Substitutions in a minibinder against thaumatin-like protein 3.2

The target was pathogenesis-related thaumatin-like protein 3.2 from Cryptomeria japonica.

Target sequence: INVKAATFDITNQCPYTVWAAASPGGGRQLAKGQTWTIQVPAGTTGGRVWARTGCSFDRSGRGTCQTGDCNGMLSCQGYGQVPATLAEYALNQYMNLDFYDISLVDGFNVPISMTPTSTNPNCKGRITCLSDINSKCPSELKVNGGCKSACARYNTAQYCCTGASANNCGPTNYSKFFKGQCPQAYSYAKDDATSTFTCPSGTNYKVVFCG

Starting binder sequence: SKAERAYEILVEAGKRFWKLPVNLDMALHEYGAKTEEEAEEELRQHEEEMARVIREAEEKLIEVLRQ

Predicted complex (target, then binder):
């Protein structure tokens, strides 16, 4: 039995050009106001949509991006470099639900909203991270075009919730900064209770940069 | 209702495990492990976490049934 692929409408509302990325989906340049529509296979796990900034690509689609770069390719074949604000999802999963979030575990570069288009009352609806985190980023986390998470910056077990800290990992002063800016987003890897949202299977999604 | 509360308990459990890798290939290729040894450790830790999440959900479900 096959469920239907989901449509993702990815729109740039930033006053600057971004290079949208999706795993699965690839990548595409989006000037202000442009929309890229992709079809995501039913049952997809590990799905991500993000924006890349400060990119330069040749005609073969090879180059570099200041943030979110996926191995120098316009059409991403995998995940990008930190920092990047992530819209994450898994479709048609446990209990016939889609799971979705916005995550700052890899840091922040561009504000994002993510909206399932379902009218089902069991669908949680639109989630956002629209704060200007870059302007408020702690100096030790600041990079060109973005704000690293403490995990991305320091790569310790406690900040990343790995190794000995996998079962003993809580908020830090750094994650509290991100959570204060974007209460619906993951601020650290175990922030599930306030950061993951669900809709019944079979909805489509709108992802908007800067809106 | 008891059914609504049970549903909520199960949904909340899912929020804790939906991103966990379920096999070695996922850990190596999607979740950032750099070596097979790192991937095996991540899988063991995630299996332990999933078991804990399920046990906690079961305890909550039992409490709902006692009301």
């Amino acid at each position: 039995i096959n469920v239907k692929a989901a449509t993702f409408d990815i729109t740039n509302q930033c006053p600057y050009t971004v290079w949208a990325a999706a795993s699965p989906g690839g990548g595409r340049q989006l000037a202000k106001g442009q929309t890229w529509t992709i079809q995501v296979p039913a049952g997809t796990t590990g799905g991500r949509v993000w924006a890349r900034t400060g990119c330069s690509f040749d005609r073969s689609g090879r180059g570099t991006c200041q943030t979110g770069d996926c191995n120098g390719m316009l059409s991403c074949q995998g995940y990008g470099q930190v920092p990047a604000t992530l819209a994450e999802y898994a479709l048609n999963q446990y209990m016939n639900l889609d799971f979705y979030d916005i995550s700052l575990v890899d840091g922040f570069n561009v504000p994002i909203s993510m909206t399932p288009t379902s009218t089902n009352p069991n669908c949680k609806g639109r989630i956002t991270c629209l704060s200007d985190i870059n302007s408020k980023c702690p100096s030790e986390l600041k990079v060109n075009g973005g704000c690293k998470s403490a995990c991305a910056r320091y790569n310790t077990a406690q900040y990343c919730c790995t190794g000995a800290s996998a079962n003993n990992c809580g908020p830090t002063n750094y994650s509290k900064f991100f959570k204060g800016q974007c209460p619906q987003a993951y601020s650290y890897a175990k922030d599930d209770a306030t950061s993951t949202f669900t809709c019944p299977s079979g909805t489509n999604y709108k992802v908007v940069f800067c809106g | 209702s008891k059914a609504e509360r049970a549903y909520e308990i199960l949904v909340e459990a899912g929020k804790r495990f939906w991103k966990l890798p379920v096999n070695l290939d996922m850990a190596l290729h999607e979740y950032g492990a750099k070596t097979e040894e790192e991937a095996e450790e991540e899988l063991r830790q995630h299996e332990e976490e999933m078991a804990r999440v399920i046990r906690e959900a079961e305890e909550k479900l039992i409490e709902v049934l006692r009301q």

All structures and effects described here came from computation, and none was measured in an experiment.

The first step, K15->Y/W18->H/Q45->L, gave a much lower predicted affinity than the starting design. On the binder's first helix, W18 had lain against target E88, Y89, A90, F99 and D101 and hydrogen-bonded to T196, which binder K15 also touched. On the second helix, Q45 had bonded to the backbone of target G163. The variant could not be placed reliably on the target, so its contacts were unknown. Shrinking the large indole to an imidazole may have left the target's strands poorly covered, but the substitutions were not tested separately.

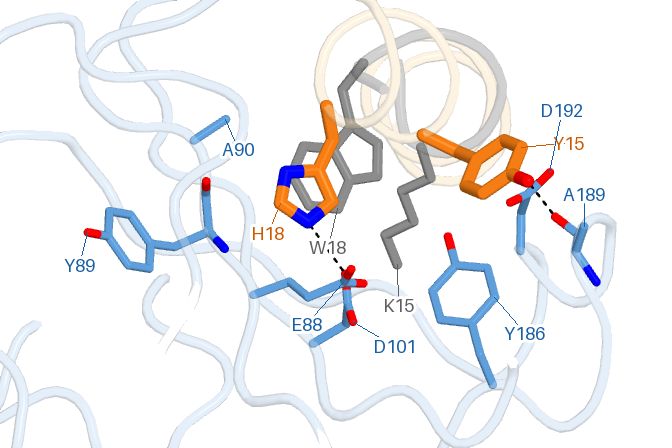
Binder W18->H and K15->Y near target E88, Y89, A90 and D101, with old side chains gray, new ones orange and target residues blue. Only one of the repeated predictions is pictured each time, with dashes for its possible hydrogen bonds; the text goes by what most predictions agree on, which may be fewer bonds.

With K19->R/H29->F/R52->K, predicted affinity was slightly lower. Binder R19 kept the lysine's salt bridges to target E88 and D101 and added a hydrogen bond to Y186, while binder F29 reached target G78. At binder position 52, however, lysine did not reproduce the arginine's hydrogen bond and packing with target N167. That loss was a possible cause, though a cost from either of the other substitutions could not be excluded.

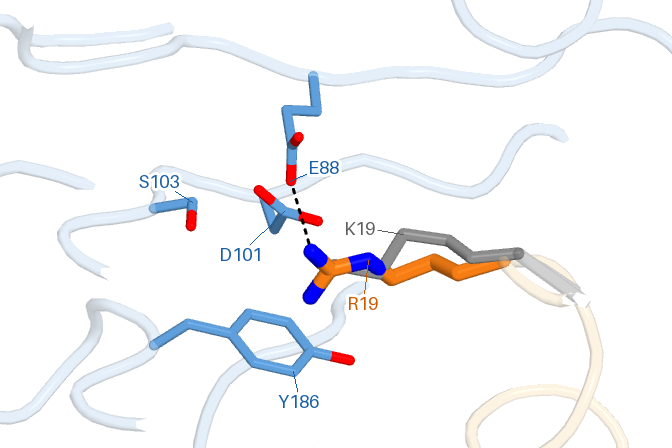
Binder K19->R beside target E88, D101, S103 and Y186.

R16->N/Q45->L/E49->D/R52->A lowered predicted affinity sharply. Binder position 16 only grazed target D192 before and after, so the visible losses lay on the second helix. There L45 could not make the side-chain hydrogen bond to target G163, the shorter D49 lost the salt bridge to target K190, and A52 fell short of target N167. Removing these polar links together may have loosened the helix, despite a new bond from binder E42 to the target G163 backbone.

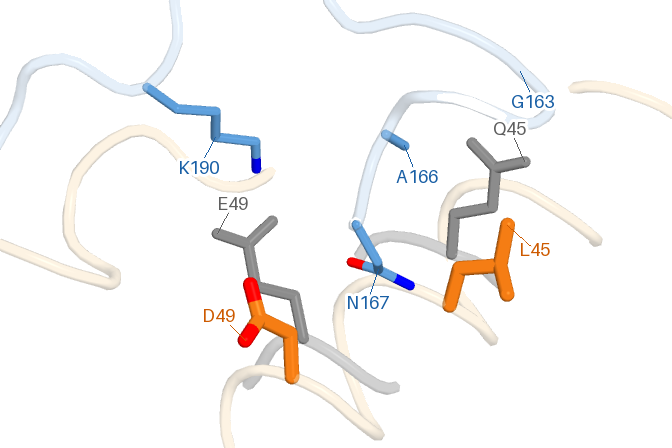
Binder Q45->L and E49->D with target G163, A166, N167 and K190.

Predicted affinity was essentially unchanged by K19->R/M26->W/Q45->T/R52->H, and the starting design remained the incumbent. Binder R19 again bonded to target Y186, and binder W26 rested on target T45 and G46, where methionine had only brushed T45. Meanwhile binder T45 and H52 gave up the links to target G163 and N167. Gains on the first helix may have balanced losses on the second.

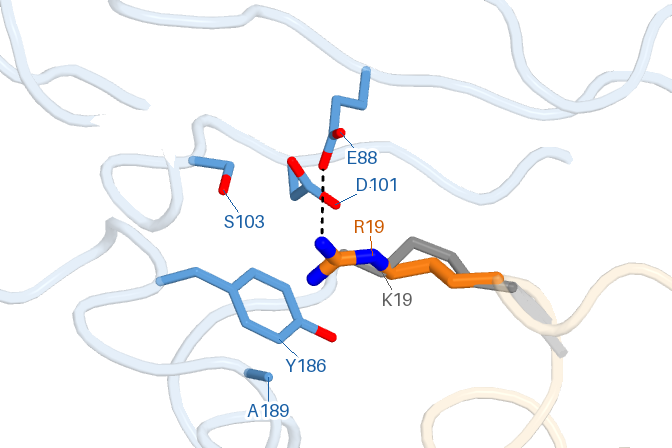
Binder K19->R among target E88, D101, Y186 and A189.

The next step, W18->Y/M26->R/H29->F/L43->R, gave a higher predicted affinity and became the incumbent. Binder Y18 kept an aromatic ring against target Y89, A90, F99 and T196, but traded the indole's hydrogen bond to T196 for bonds to target D101 and the backbone of E88 and Y89. A phenolic hydroxyl can both donate and accept, which suits a site where polar groups border a nonpolar surface. Binder R26 formed salt bridges with target E88 and D106 and lay against V105, although it also came near the positive target R48.

Binder F29 and R43 made no lasting contact. Elsewhere, binder N23 bonded to the target A189 backbone and binder Y31 engaged target D106 and C151, while binder E49 lost its salt bridge. Positions 18 and 26 were the likeliest sources of the gain, but neither could be credited alone.

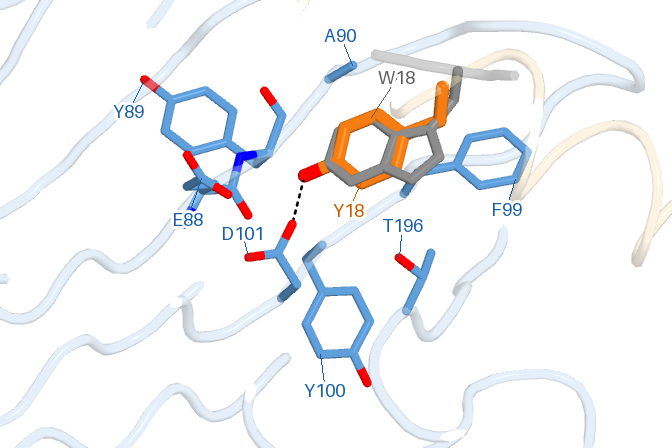
Binder W18->Y with target E88, Y89, A90, F99, D101 and T196.

I54->T made no appreciable difference to predicted affinity and was not kept. Neither side chain at this second-helix position held a contact with the target, so a smaller, more polar residue had little to alter at the interface.

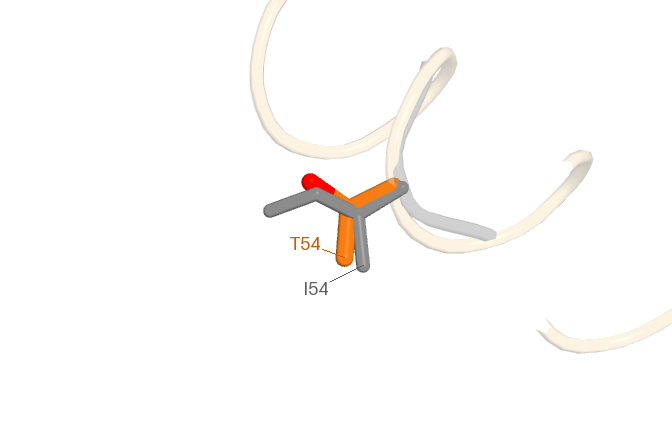
Binder I54->T, with no target residue near enough to be drawn.

After E30->Y, predicted affinity stayed about level, and the incumbent stood. On the first helix, E30 had paired with target R48 while sitting close to the like-charged target D106. Tyrosine lay against target Y79, V82 and D106 and bonded to the backbone of G80. The new packing and relief of repulsion may simply have repaid the lost salt bridge.

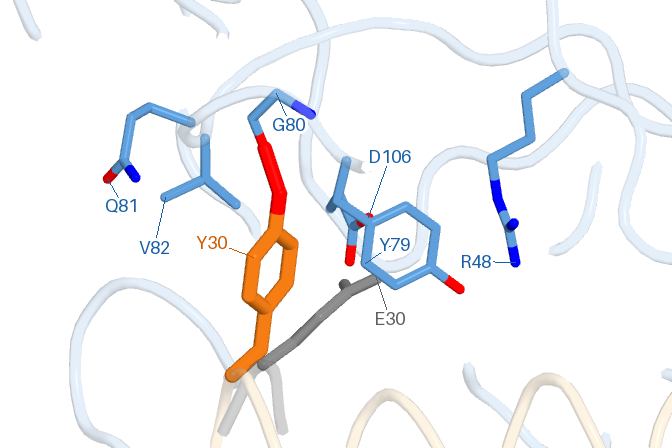
Binder E30->Y near target R48, Y79, G80, V82 and D106.

Y7->V/L10->S/R26->L produced a far lower predicted affinity. Early in the first helix, Y7 and L10 had both rested on target M95. Valine no longer reached it, and although serine still did, the backbone hydrogen bond from binder position 10 to target Y94 was gone. Binder L26 lost the salt bridges to target E88 and D106 and only skimmed the surface, and binder N23 and Y31 lost hydrogen bonds too. The helix appeared to have been weakened at separate sites, whose shares of the cost were unresolved.

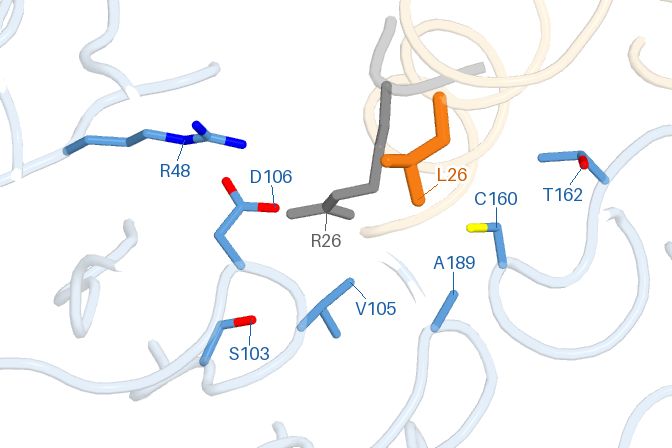
Binder R26->L among target R48, V105, D106, C160 and T162.

Predicted affinity was slightly higher with P21->D/E30->R/E42->F, and all three substitutions were carried forward. The charge reversal at binder position 30 replaced repulsion from target D106 with a salt bridge, and the arginine also lay along target Y79 and bonded to the G80 backbone. Binder D21, like the proline, stayed clear of the target, while binder F42 gave up the glutamate's contacts with target T162 and G163. Binder D25 and R26 gained hydrogen bonds to target Y79, and binder E49 recovered target K190. A better fit around the Y79 loop was plausible, but the small gain could not be assigned to R30.

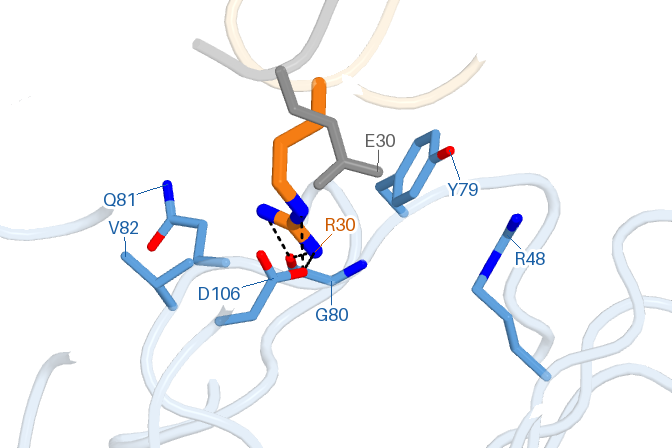
Binder E30->R with target R48, Y79, G80 and D106.

R26->W left predicted affinity about where it was, so arginine stayed. Tryptophan gave up the salt bridges to target E88 and D106, but hydrogen-bonded to D106 and spread over target C151, C160 and T162. Binder K19 also lost its bridge to target D101. A positive charge was evidently not essential at position 26, where a large ring with a hydrogen-bond donor seemed able to compensate.

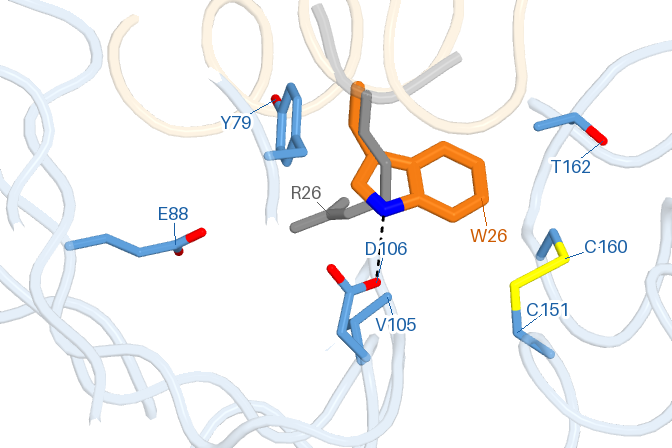
Binder R26->W among target E88, D106, C151, C160 and T162.

Predicted affinity hardly moved with N23->E, which was not adopted. Midway along the first helix, the asparagine's hydrogen bond to the target A189 backbone was exchanged for a salt bridge to the neighbouring K190. Binder R16 paired with target D192, while binder R26 and Y31 lost some packing. The exchange appeared to be roughly even.

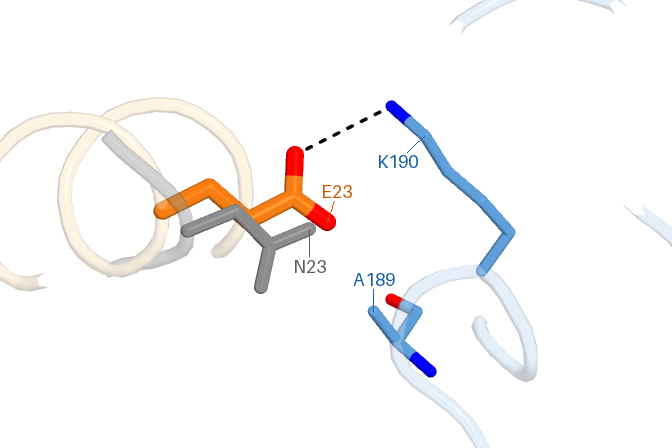
Binder N23->E beside target A189 and K190.

The substitution R52->L was neutral for predicted affinity, and the incumbent was retained. Leucine lost the arginine's hydrogen bond to target N167 and made only glancing contact there, while binder F29 settled against target Y79. The N167 bond was therefore dispensable in this background, a caution against blaming position 52 alone for the earlier declines.

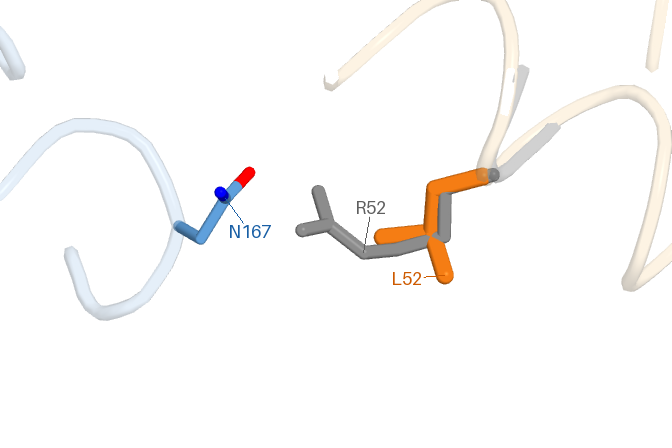
Binder R52->L next to target N167.

On its own, K19->R gave a slightly higher predicted affinity and entered the incumbent. Arginine preserved the salt bridges to target E88 and D101 and the packing against Y186 and D192, and it added a hydrogen bond to Y186. Its broad guanidinium group probably served the acids and the tyrosine together better than lysine's amine could. The same bond had appeared in earlier steps, where accompanying substitutions may have masked a small benefit.

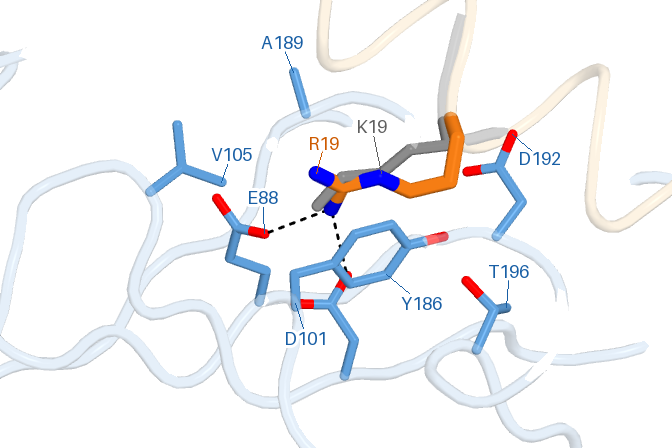
Binder K19->R with target E88, D101, Y186 and D192.

V22->I/D25->E/R30->E/E49->G yielded much the same predicted affinity and was set aside. Binder I22 made fuller contact with target E88 than valine had. Binder E25 kept a hydrogen bond to target Y79 but lost the salt bridge to target R48, which binder E30 took over at the price of again approaching target D106. Binder G49 lost the bridge to target K190. This tolerance suggested that the charge pairings could be rearranged, perhaps helped by the extra packing at position 22.

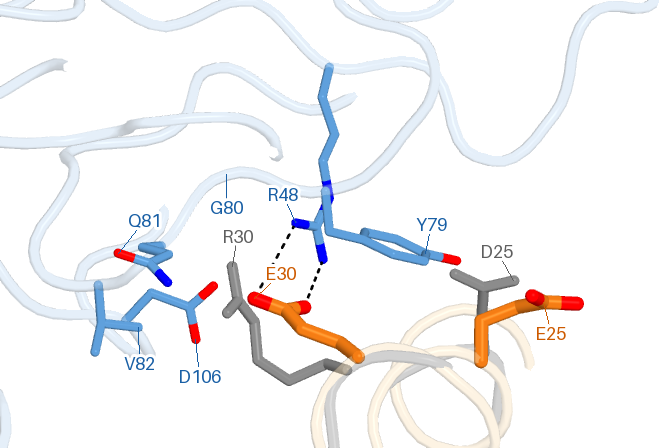
Binder R30->E and D25->E near target R48, Y79, G80 and D106.

With R19->F/R30->H/E49->D/R52->Y, predicted affinity was neither clearly higher nor lower, and nothing was carried forward. Binder F19 lost the salt bridges but lay against target D101, V105, Y186 and A189, so packing may have stood in for charge. Binder H30 kept contact with target Y79 and hydrogen-bonded to G80 and D106. Binder D49 reached target K190 this time, whereas binder Y52 let go of target N167.

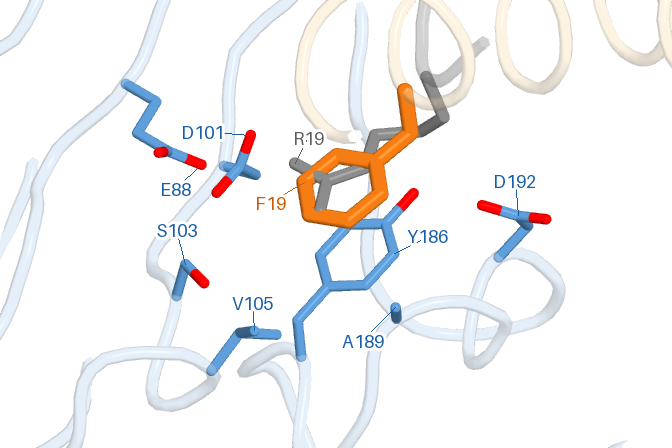
Binder R19->F among target E88, D101, V105, Y186 and A189.

R5->Q had no evident effect on predicted affinity and was not retained. Near the start of the first helix, neither residue engaged the target. A hydrogen bond appeared between binder K15 and the target T196 backbone, without apparent benefit.

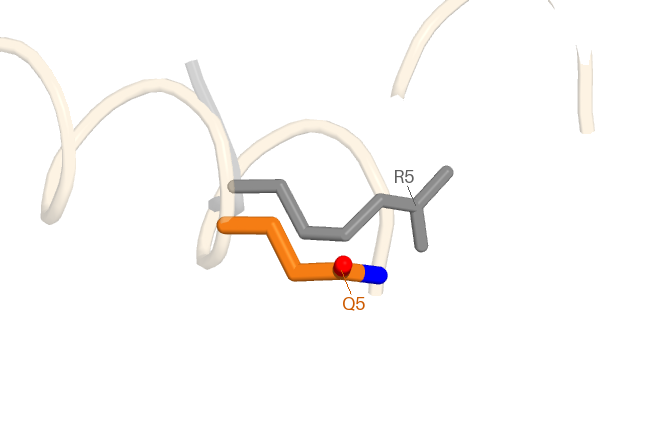
Binder R5->Q, with no target residue close enough to show.

The best design overall carried W18->Y/K19->R/P21->D/M26->R/H29->F/E30->R/E42->F/L43->R. Its predicted affinity was much higher than that of the starting design, and its interface was modelled with confidence.

Final binder sequence: SKAERAYEILVEAGKRFYRLDVNLDRALFRYGAKTEEEAEEFRRQHEEEMARVIREAEEKLIEVLRQ

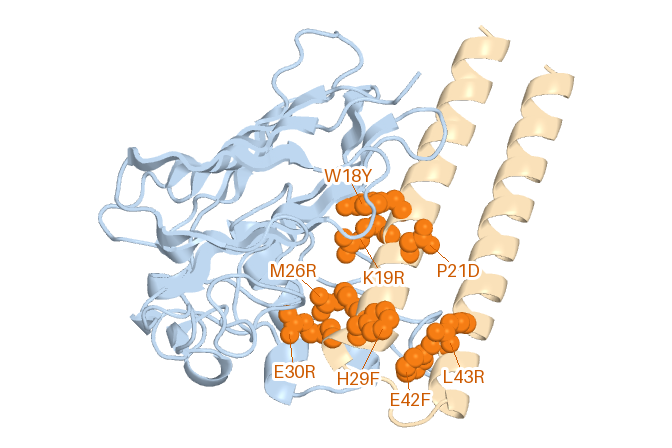
The whole final complex, with the target pale blue, the binder pale orange and side chains that differ from the start as orange spheres.

The predictions favored a binder whose first helix carried most of the interface. At one end, nonpolar and aromatic side chains at binder positions 7, 10, 11 and 17 covered target Y94, M95 and L97. In the middle, the best designs had tyrosine at binder position 18, packing on the target's strands while bonding to their backbone and to D101. Arginine was slightly preferred to lysine at binder position 19, facing target E88, D101 and Y186, although phenylalanine was tolerated in combination. Binder position 26 was best served by a large side chain able to bond to target D106, either arginine or tryptophan. Binder positions 25 and 30 met target R48, Y79 and D106 and accepted several polar arrangements.

The predictions disfavored combinations that put smaller residues at the main contacts: histidine at binder position 18 along with changes at 15 and 45, or leucine at 26 along with trimmed side chains at 7 and 10. Some of the second helix's polar links to target G163, N167 and K190 could be spared, but stripping those of binder positions 45, 49 and 52 together from the starting design came with a much lower predicted affinity.